Target, the nucleotide-binding protein VC_1508 from Vibrio cholerae serotype O1: MPSFDIVSEIDAVELRNAVENSTRELASRFDFRNVDASFELKEETVKLAAEDDFQLGQMMDILRGNLAKRGVDARAMKAKDSVHIGKNWYKEAEFKQGLEALLAKKIVKLIKDAKIKVQASIQGDKVRVTGKKRDDLQEVMAMLREANLEQPLQYNNFRE

Starting nanobody: QVQLQESGGGLVQAGGSLRLSCAASGSTSSIETMGWYRQAPGKQRELVAVIGDDNTILADSVKGRFTISRDNAKNTVYLQMDSLRPEDTAVYYCNAATFGEYDLDYWGQGTQVTVSS

The predicted pose of the binder on its target:
Amino acid sequence: MPSFDIVSEIDAVELRNAVENSTRELASRFDFRNVDASFELKEETVKLAAEDDFQLGQMMDILRGNLAKRGVDARAMKAKDSVHIGKNWYKEAEFKQGLEALLAKKIVKLIKDAKIKVQASIQGDKVRVTGKKRDDLQEVMAMLREANLEQPLQYNNFRE
Amino acid sequence: QVQLQESGGGLVQAGGSLRLSCAASGSTSSIETMGWYRQAPGKQRELVAVIGDDNTILADSVKGRFTISRDNAKNTVYLQMDSLRPEDTAVYYCNAATFGEYDLDYWGQGTQVTVSS
């Protein structure tokens, strides 16, 4: 039977590229002249450092812009509150890899409530959708693209 | 198009110093930043240093040991590497970047730095 997977995946290469571009942009900014500021990517977490909280806000704007240029959806990002430690301020932006359990359940319920002739099952950090007709699978994707969900979705592993 | 040529790499004992150079040629007037990245075998590329007009950004791992500078008349960026450690061993790549309607990066071919104990 035709099937596909609903996932929420971060492209690690594009995330790294976005952080590298953000650092280069920071270095070109006149308003960060002589400011101790940096981006650091560790796994799926971006650590921001600056001299005050306002500067962290500006750096978040730089990061969001470069994420968009690289096609990394900002809904995947969860920014934590800023903290003041010593002379500097710090902020972490975590990037969500995989569907969170509550969102996966919400997606299955949305599919069921829409009464589209498909079966949806949670499989770890993804949802598998199976149906007889490709049009029904396309209808599921169209519905989910219009939903204002908490994580970005991608659709892959298409099978006949 | 911008071409970048690195030089100054080599073998050095721990605690020693090296100075890397990167000369830019071609359409250099659009370059806004130049910098250095490094990649050790089996590891991801990481930032070492970036310099804009007046701004410098150094990786935490090299602060206090490395200095980045530029000579605008020669379109050349330098990386002074002092107090070298074996973990600084990597291929060092020069980068030049432009920002505008769309961003462009240019990369050199790399120069090997090997720090022996």

The site is mostly helical. Target Arg24 sits among Glu20, Thr23, Glu25, Ala27 and Ser28, flanked by a loop carrying Arg33 and another helical stretch bearing Lys69. The binder meets this surface with its framework and its three binding loops, CDR1 to CDR3.

Numbering runs sequentially along each chain, not by an antibody scheme, and residues belong to the binder unless marked as the target's. Every structure and outcome here is a computed prediction, not an assay result. Each round modifies the incumbent, the best design so far.

Round 1 is Glu32→Asp + Ala97→Phe. Glu32 in CDR1 only grazes target Ser28, as Ala97 in CDR3 does target Arg24. The predicted outcome for engagement of the target is an improvement, and both swaps carry forward. Asp32 stays marginal, but Phe97 lies against target Arg24, which also gains a hydrogen bond from binder Asn95. An aromatic ring suits arginine's flat charged group and may help here, though neither swap is tested alone.

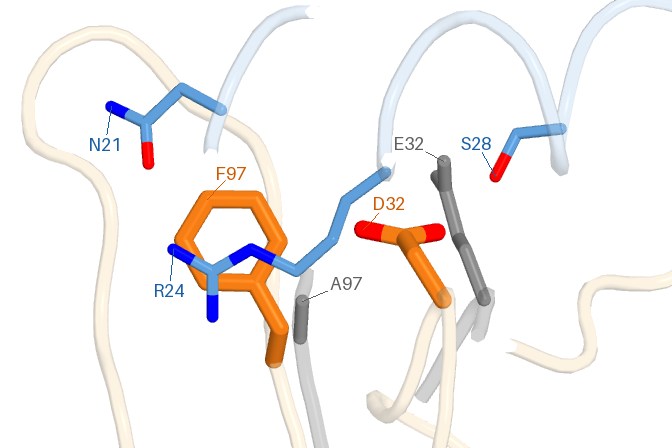
Glu32→Asp + Ala97→Phe, with old side chains gray, new ones orange, and target Asn21, Arg24 and Ser28 blue. Throughout, dashed lines are the polar contacts of just the one model drawn; the discussion ignores those that don't recur across predictions.

Round 2 tries Gly52→Leu + Asp54→Leu in CDR2. Gly52 brushes target Ala27 and Ser28, while Asp54 rests on target Phe30 and Arg33. In a word, the prediction is worse, and by far. No reliable binding arrangement emerges. Leucine may crowd the helix where glycine fits, and it offers no charge to complement target Arg33.

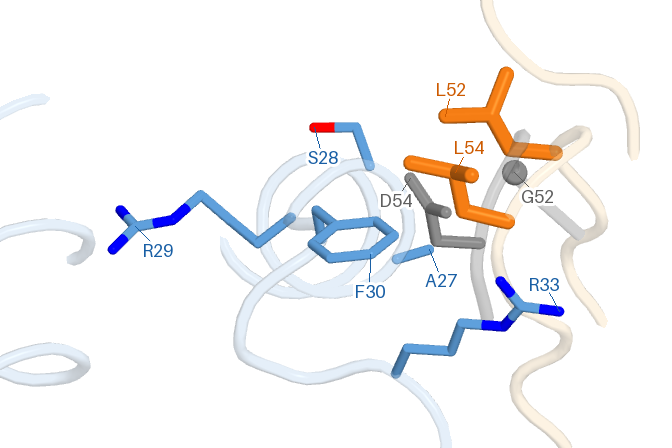
Gly52→Leu + Asp54→Leu beside target Ala27, Ser28, Phe30 and Arg33.

Round 3 makes Asp32→Val + Thr33→Tyr in CDR1. Asp32 skims target Ser28, and Thr33 leans on target Arg24. The model says the pair greatly weakens the interface. It cannot place the variant with confidence, so any reason is tentative, but tyrosine may be too large for threonine's space.

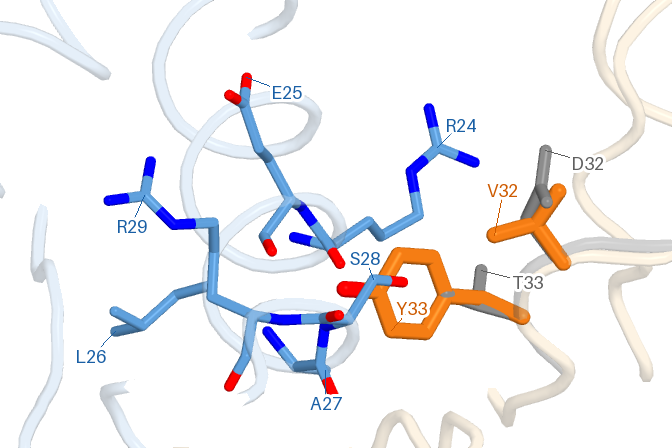
Asp32→Val + Thr33→Tyr overlaid on the incumbent's pose, near target Arg24 through Arg29.

Round 4 tests Asp53→Val + Phe97→Ala. Asp53 in CDR2 hardly reaches target Ala27, while Phe97 covers target Arg24. Predicted binding is worse than the incumbent's. Both new residues make only faint contact, and Asn55 loses hydrogen bonds to the backbone of target Leu26 and Ala27. The cost could lie in the missing ring or in valine's effect on the shape of CDR2.

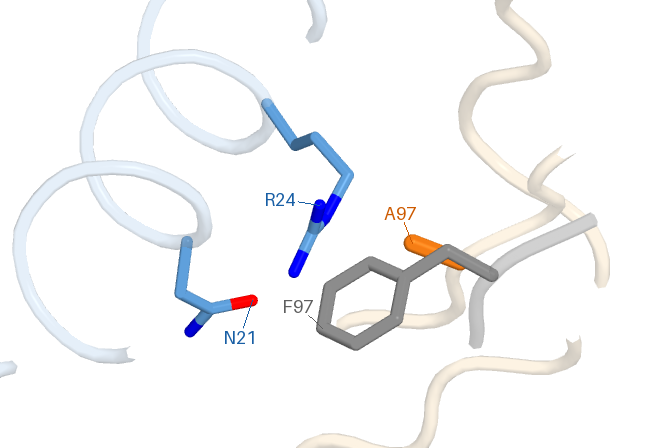
Phe97→Ala with target Asn21 and Arg24.

Round 5 brings Ile57→Leu + Asp105→Tyr. Ile57 in CDR2 nestles against target Thr23, Leu26 and Ala27, and Asp105 in CDR3 forms a salt bridge with target Arg24. Variant versus incumbent on modelled binding: a large advantage to the incumbent. The variant finds no dependable pose. Removing the arginine's acidic partner is the more drastic change, and so the likelier cause.

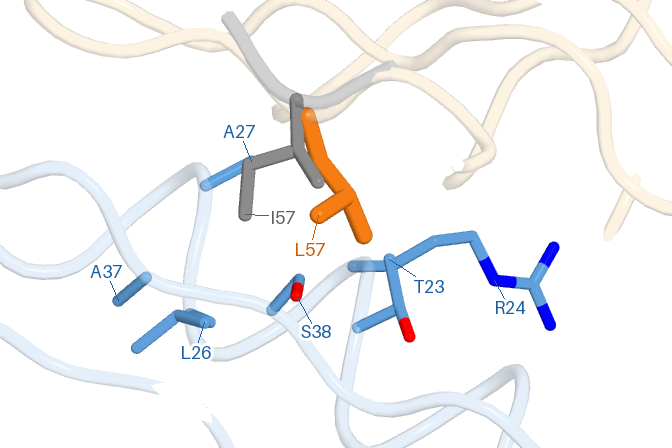
Ile57→Leu overlaid on the incumbent's pose, near target Thr23, Leu26 and Ala27.

Round 6 is Asn55→Tyr + Asn95→Trp. Asn55 in CDR2 hydrogen-bonds to the target backbone at Leu26, Ala27, Arg29, Phe32 and Arg33, and Asn95 in CDR3 to target Arg24. The computed call: far worse. The binder's placement becomes uncertain. Large rings probably cannot reproduce the close polar fit of these compact amides.

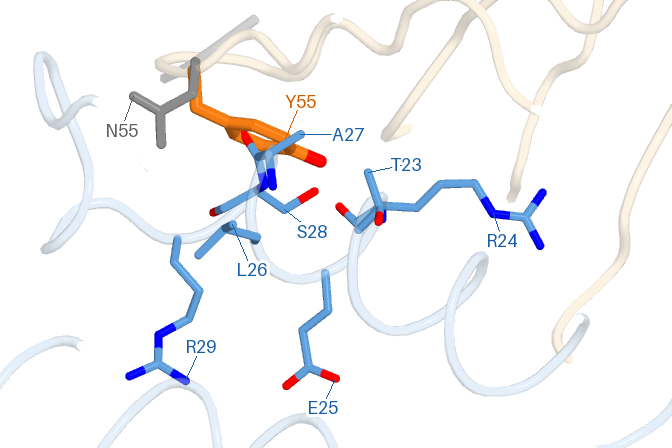
Asn55→Tyr overlaid on the incumbent's pose, along target Thr23 through Arg29.

Round 7 tries Asp103→Asn + Asp105→His in CDR3, where the aspartates form salt bridges with target Lys69 and Arg24, respectively. The predicted outcome for target engagement is a heavy loss. No trustworthy contacts can be read. Both replacements are polar but lack negative charge, suggesting that polarity alone does not satisfy this basic patch.

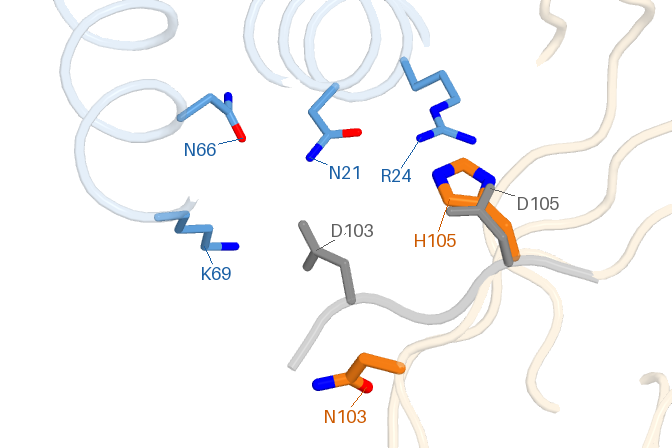
Asp103→Asn + Asp105→His overlaid on the incumbent's pose, near target Arg24 and Lys69.

Round 8 makes Asp54→Trp + Phe97→Glu. Asp54 touches target Phe30 and Arg33, and Phe97 touches target Arg24. If I had to sum up the prediction, it would be much worse. The model settles on no clear complex, leaving the cause unresolved. Putting an acid near an arginine is evidently no guarantee.

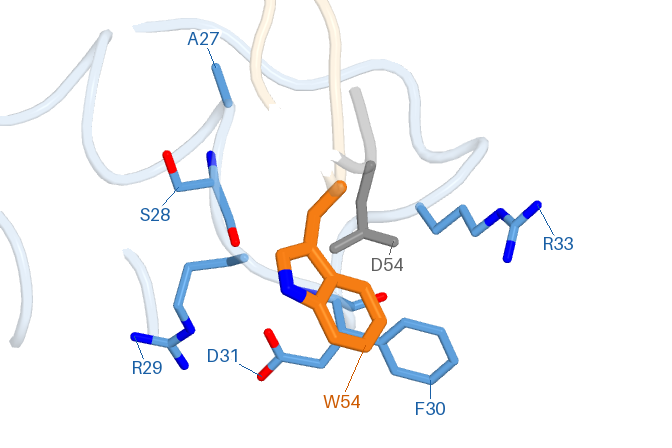
Asp54→Trp overlaid on the incumbent's pose, near target Arg29, Phe30 and Arg33.

Round 9 tests Asn95→Asp + Phe97→Tyr. Both old residues meet target Arg24, the first by a hydrogen bond and the second by packing. The model says the interface stays about as strong, so the incumbent remains. Asp95 makes a salt bridge to that arginine, while Tyr97 keeps the packing and hydrogen-bonds to target Asn21. The new polar bonds may only repay the cost of shedding water.

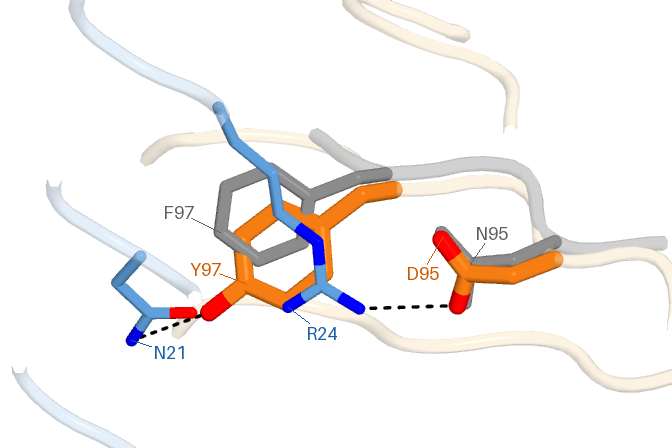
Asn95→Asp + Phe97→Tyr with target Asn21 and Arg24.

Round 10 brings Asp53→Gly + Ile57→Phe. Asp53 grazes target Ala27, and Ile57 spans target Thr23, Leu26 and Ala27. Predicted binding is better than the incumbent's, and both swaps are kept. Gly53 makes no lasting contact, Phe57 sits on target Thr23, and Asp54 regains a salt bridge to target Arg33 that was lost in round 1. Glycine may let CDR2 relax, or the ring may fit the helix surface better.

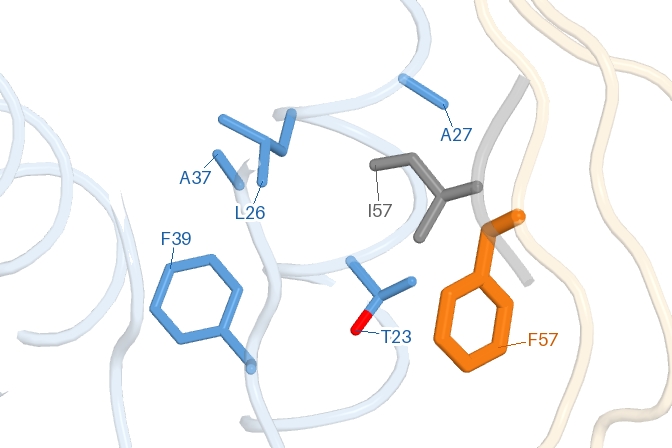
Ile57→Phe with target Thr23, Leu26, Ala27, Ala37 and Phe39.

Round 11 is Asp54→Trp + Asp103→Arg. These aspartates pair with target Arg33 and Lys69, respectively. Variant versus incumbent on computed binding: advantage to the incumbent. Trp54 spreads over target Arg29, Phe30 and Arg33. Arg103 forms a salt bridge with target Glu25 and a hydrogen bond with target Asn66, but sits near the positive target Lys69. That repulsion and the two lost charge pairs plausibly outweigh the additions.

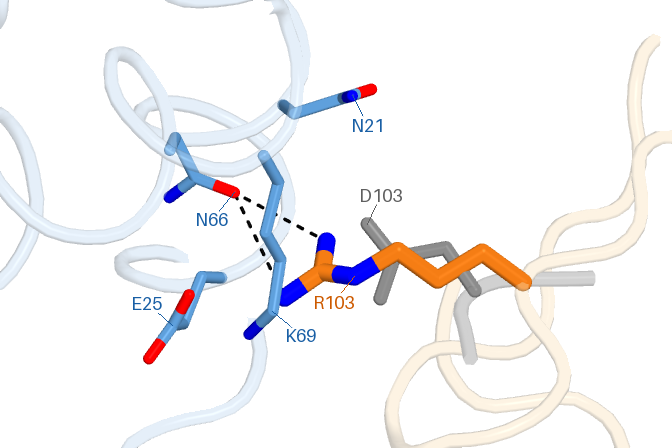
Asp103→Arg with target Asn21, Glu25, Asn66 and Lys69.

Round 12 tries Phe97→Ala + Phe99→Leu in CDR3. Phe97 lies on target Arg24, and Phe99 on target Glu25 and Ser28. The model's call: better, making this the incumbent. Ala97 scarcely reaches the arginine, but Leu99 now presses on target Arg24 and Glu25. Framework Gln44 gains contacts with target Val13, Arg16 and Asn17, although binder Tyr37 and Asn95 lose their hydrogen bonds to target Arg24. Leucine may take over the packing, making dispensable a ring whose removal accompanied a loss in round 4.

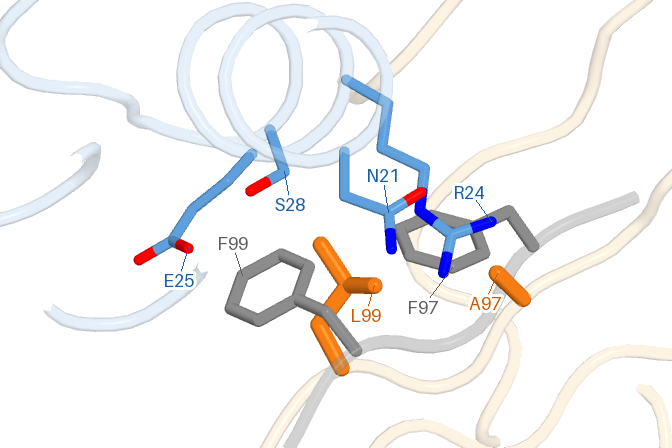
Phe97→Ala + Phe99→Leu with target Asn21, Arg24, Glu25 and Ser28.

Round 13 makes Leu99→Trp + Asp105→Asn. Leu99 contacts target Arg24 and Glu25, and Asp105 pairs with the same arginine. The predicted outcome for engagement is a large loss. The binder shifts: Trp99 has no consistent partner, Asn105 only brushes target Arg24, and Gln44 loses its recent contacts. Added bulk, lost charge or both could dislodge CDR3.

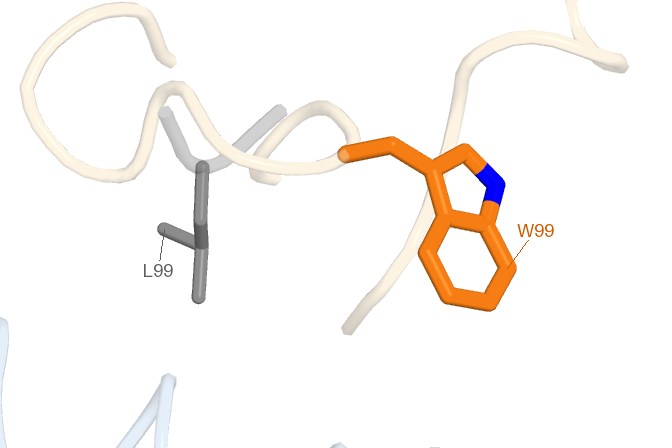
Leu99→Trp with the old binder overlaid on the new pose and no target residue near enough to draw.

Round 14 tests Thr33→Tyr + Leu99→Asn. Thr33 now rests on target Ser28, and Leu99 on target Arg24 and Glu25. Summed up briefly, the prediction is far worse. The variant has no convincing pose. As in round 3, tyrosine may crowd the helix, while asparagine gives up leucine's nonpolar surface.

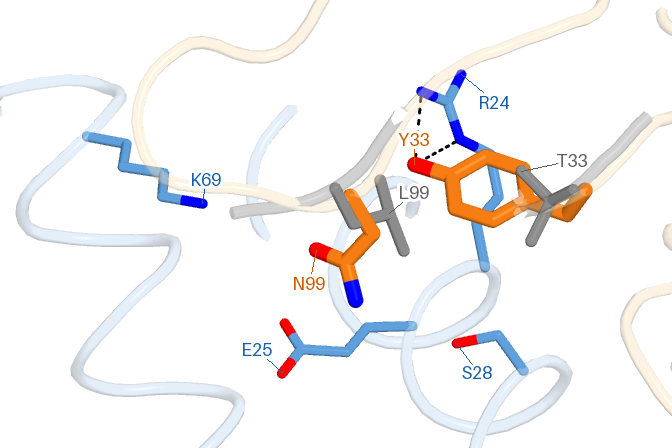
Thr33→Tyr + Leu99→Asn with target Arg24, Glu25, Ser28 and Lys69.

Round 15 brings Asp54→Gln + Asn55→Glu. Asp54 forms a salt bridge with target Arg33, and Asn55 hydrogen-bonds to the backbone of target Ala27 and Arg29. The model says these swaps sharply weaken the interface, and its geometry is left in doubt. Glutamine lacks the charge and glutamate cannot donate asparagine's side-chain hydrogen bonds, so either might be responsible.

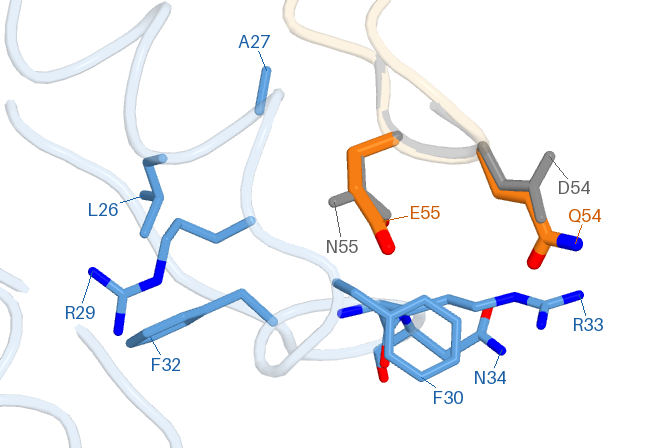
Asp54→Gln + Asn55→Glu overlaid on the incumbent's pose, near target Ala27, Arg29 and Arg33.

Round 16 is Phe57→Ile + Tyr102→Asp. Phe57 touches target Thr23, while Tyr102 in CDR3 has no regular target contact. Expected binding is far worse than the incumbent's. Yet Ile57 recovers target Leu26 and Ala27, Asp102 stays unengaged, and framework Tyr37 gains contacts as Gln44 loses some. The contacts do not explain so large a drop; perhaps Tyr102 supports the loop's shape.

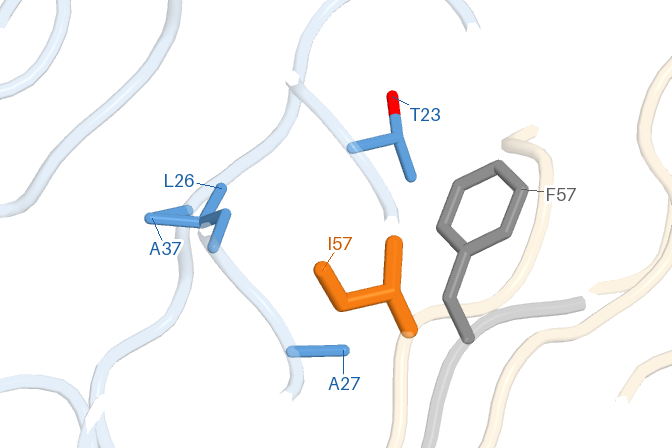
Phe57→Ile with target Thr23, Leu26, Ala27 and Ala37.

Round 17 tries Gly52→Ile + Asp103→Pro. Gly52 skims target Ala27 and Ser28, and Asp103 now pairs with both target Arg24 and Lys69. Variant versus incumbent on predicted binding: a wide advantage to the incumbent. No credible pose results. Isoleucine may not fit glycine's space, and proline removes the charge while constraining CDR3.

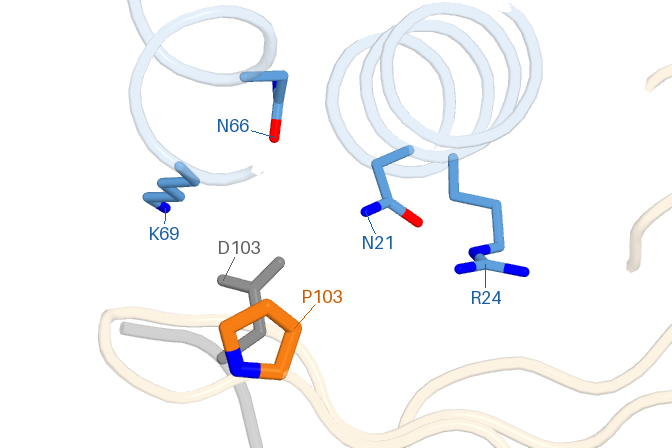
Asp103→Pro with target Asn21, Arg24, Asn66 and Lys69.

The best design overall comes from round 12: QVQLQESGGGLVQAGGSLRLSCAASGSTSSIDTMGWYRQAPGKQRELVAVIGGDNTFLADSVKGRFTISRDNAKNTVYLQMDSLRPEDTAVYYCNAATLGEYDLDYWGQGTQVTVSS

It carries Glu32→Asp + Asp53→Gly + Ile57→Phe + Phe99→Leu, with position 97 back at alanine. Its interface is confidently modelled, and its predicted binding is far better than the starting nanobody's.

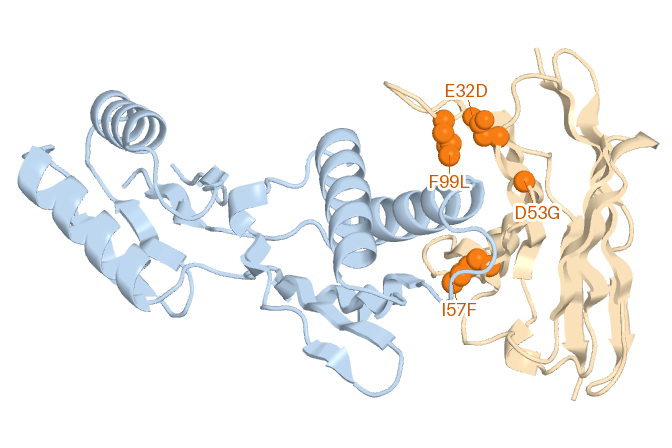
The final complex, with the target pale blue, the binder pale orange and side chains that differ from the start as orange spheres.

Against this target, the predictions favor well-placed acids facing the basic residues: Asp54 for target Arg33, Asp105 for target Arg24, and Asp103 for both target Arg24 and Lys69. They favor a compact amide, Asn55, against the target backbone, and small residues at 33 and 52 beside the helix. Nonpolar packing comes from Phe57, with Gly53 in the same loop, and from Leu99, alongside which position 97 needs no ring. Framework Gln44, Glu46 and Leu47 extend the interface along target Val13 to Thr23.

Because the swaps come in pairs, each single-position preference is an inference. Taken together, the predictions argue against adding bulk at 33, 52 or 55, neutralizing or reversing the three interface aspartates, and trading a matched charge pair for more contact surface.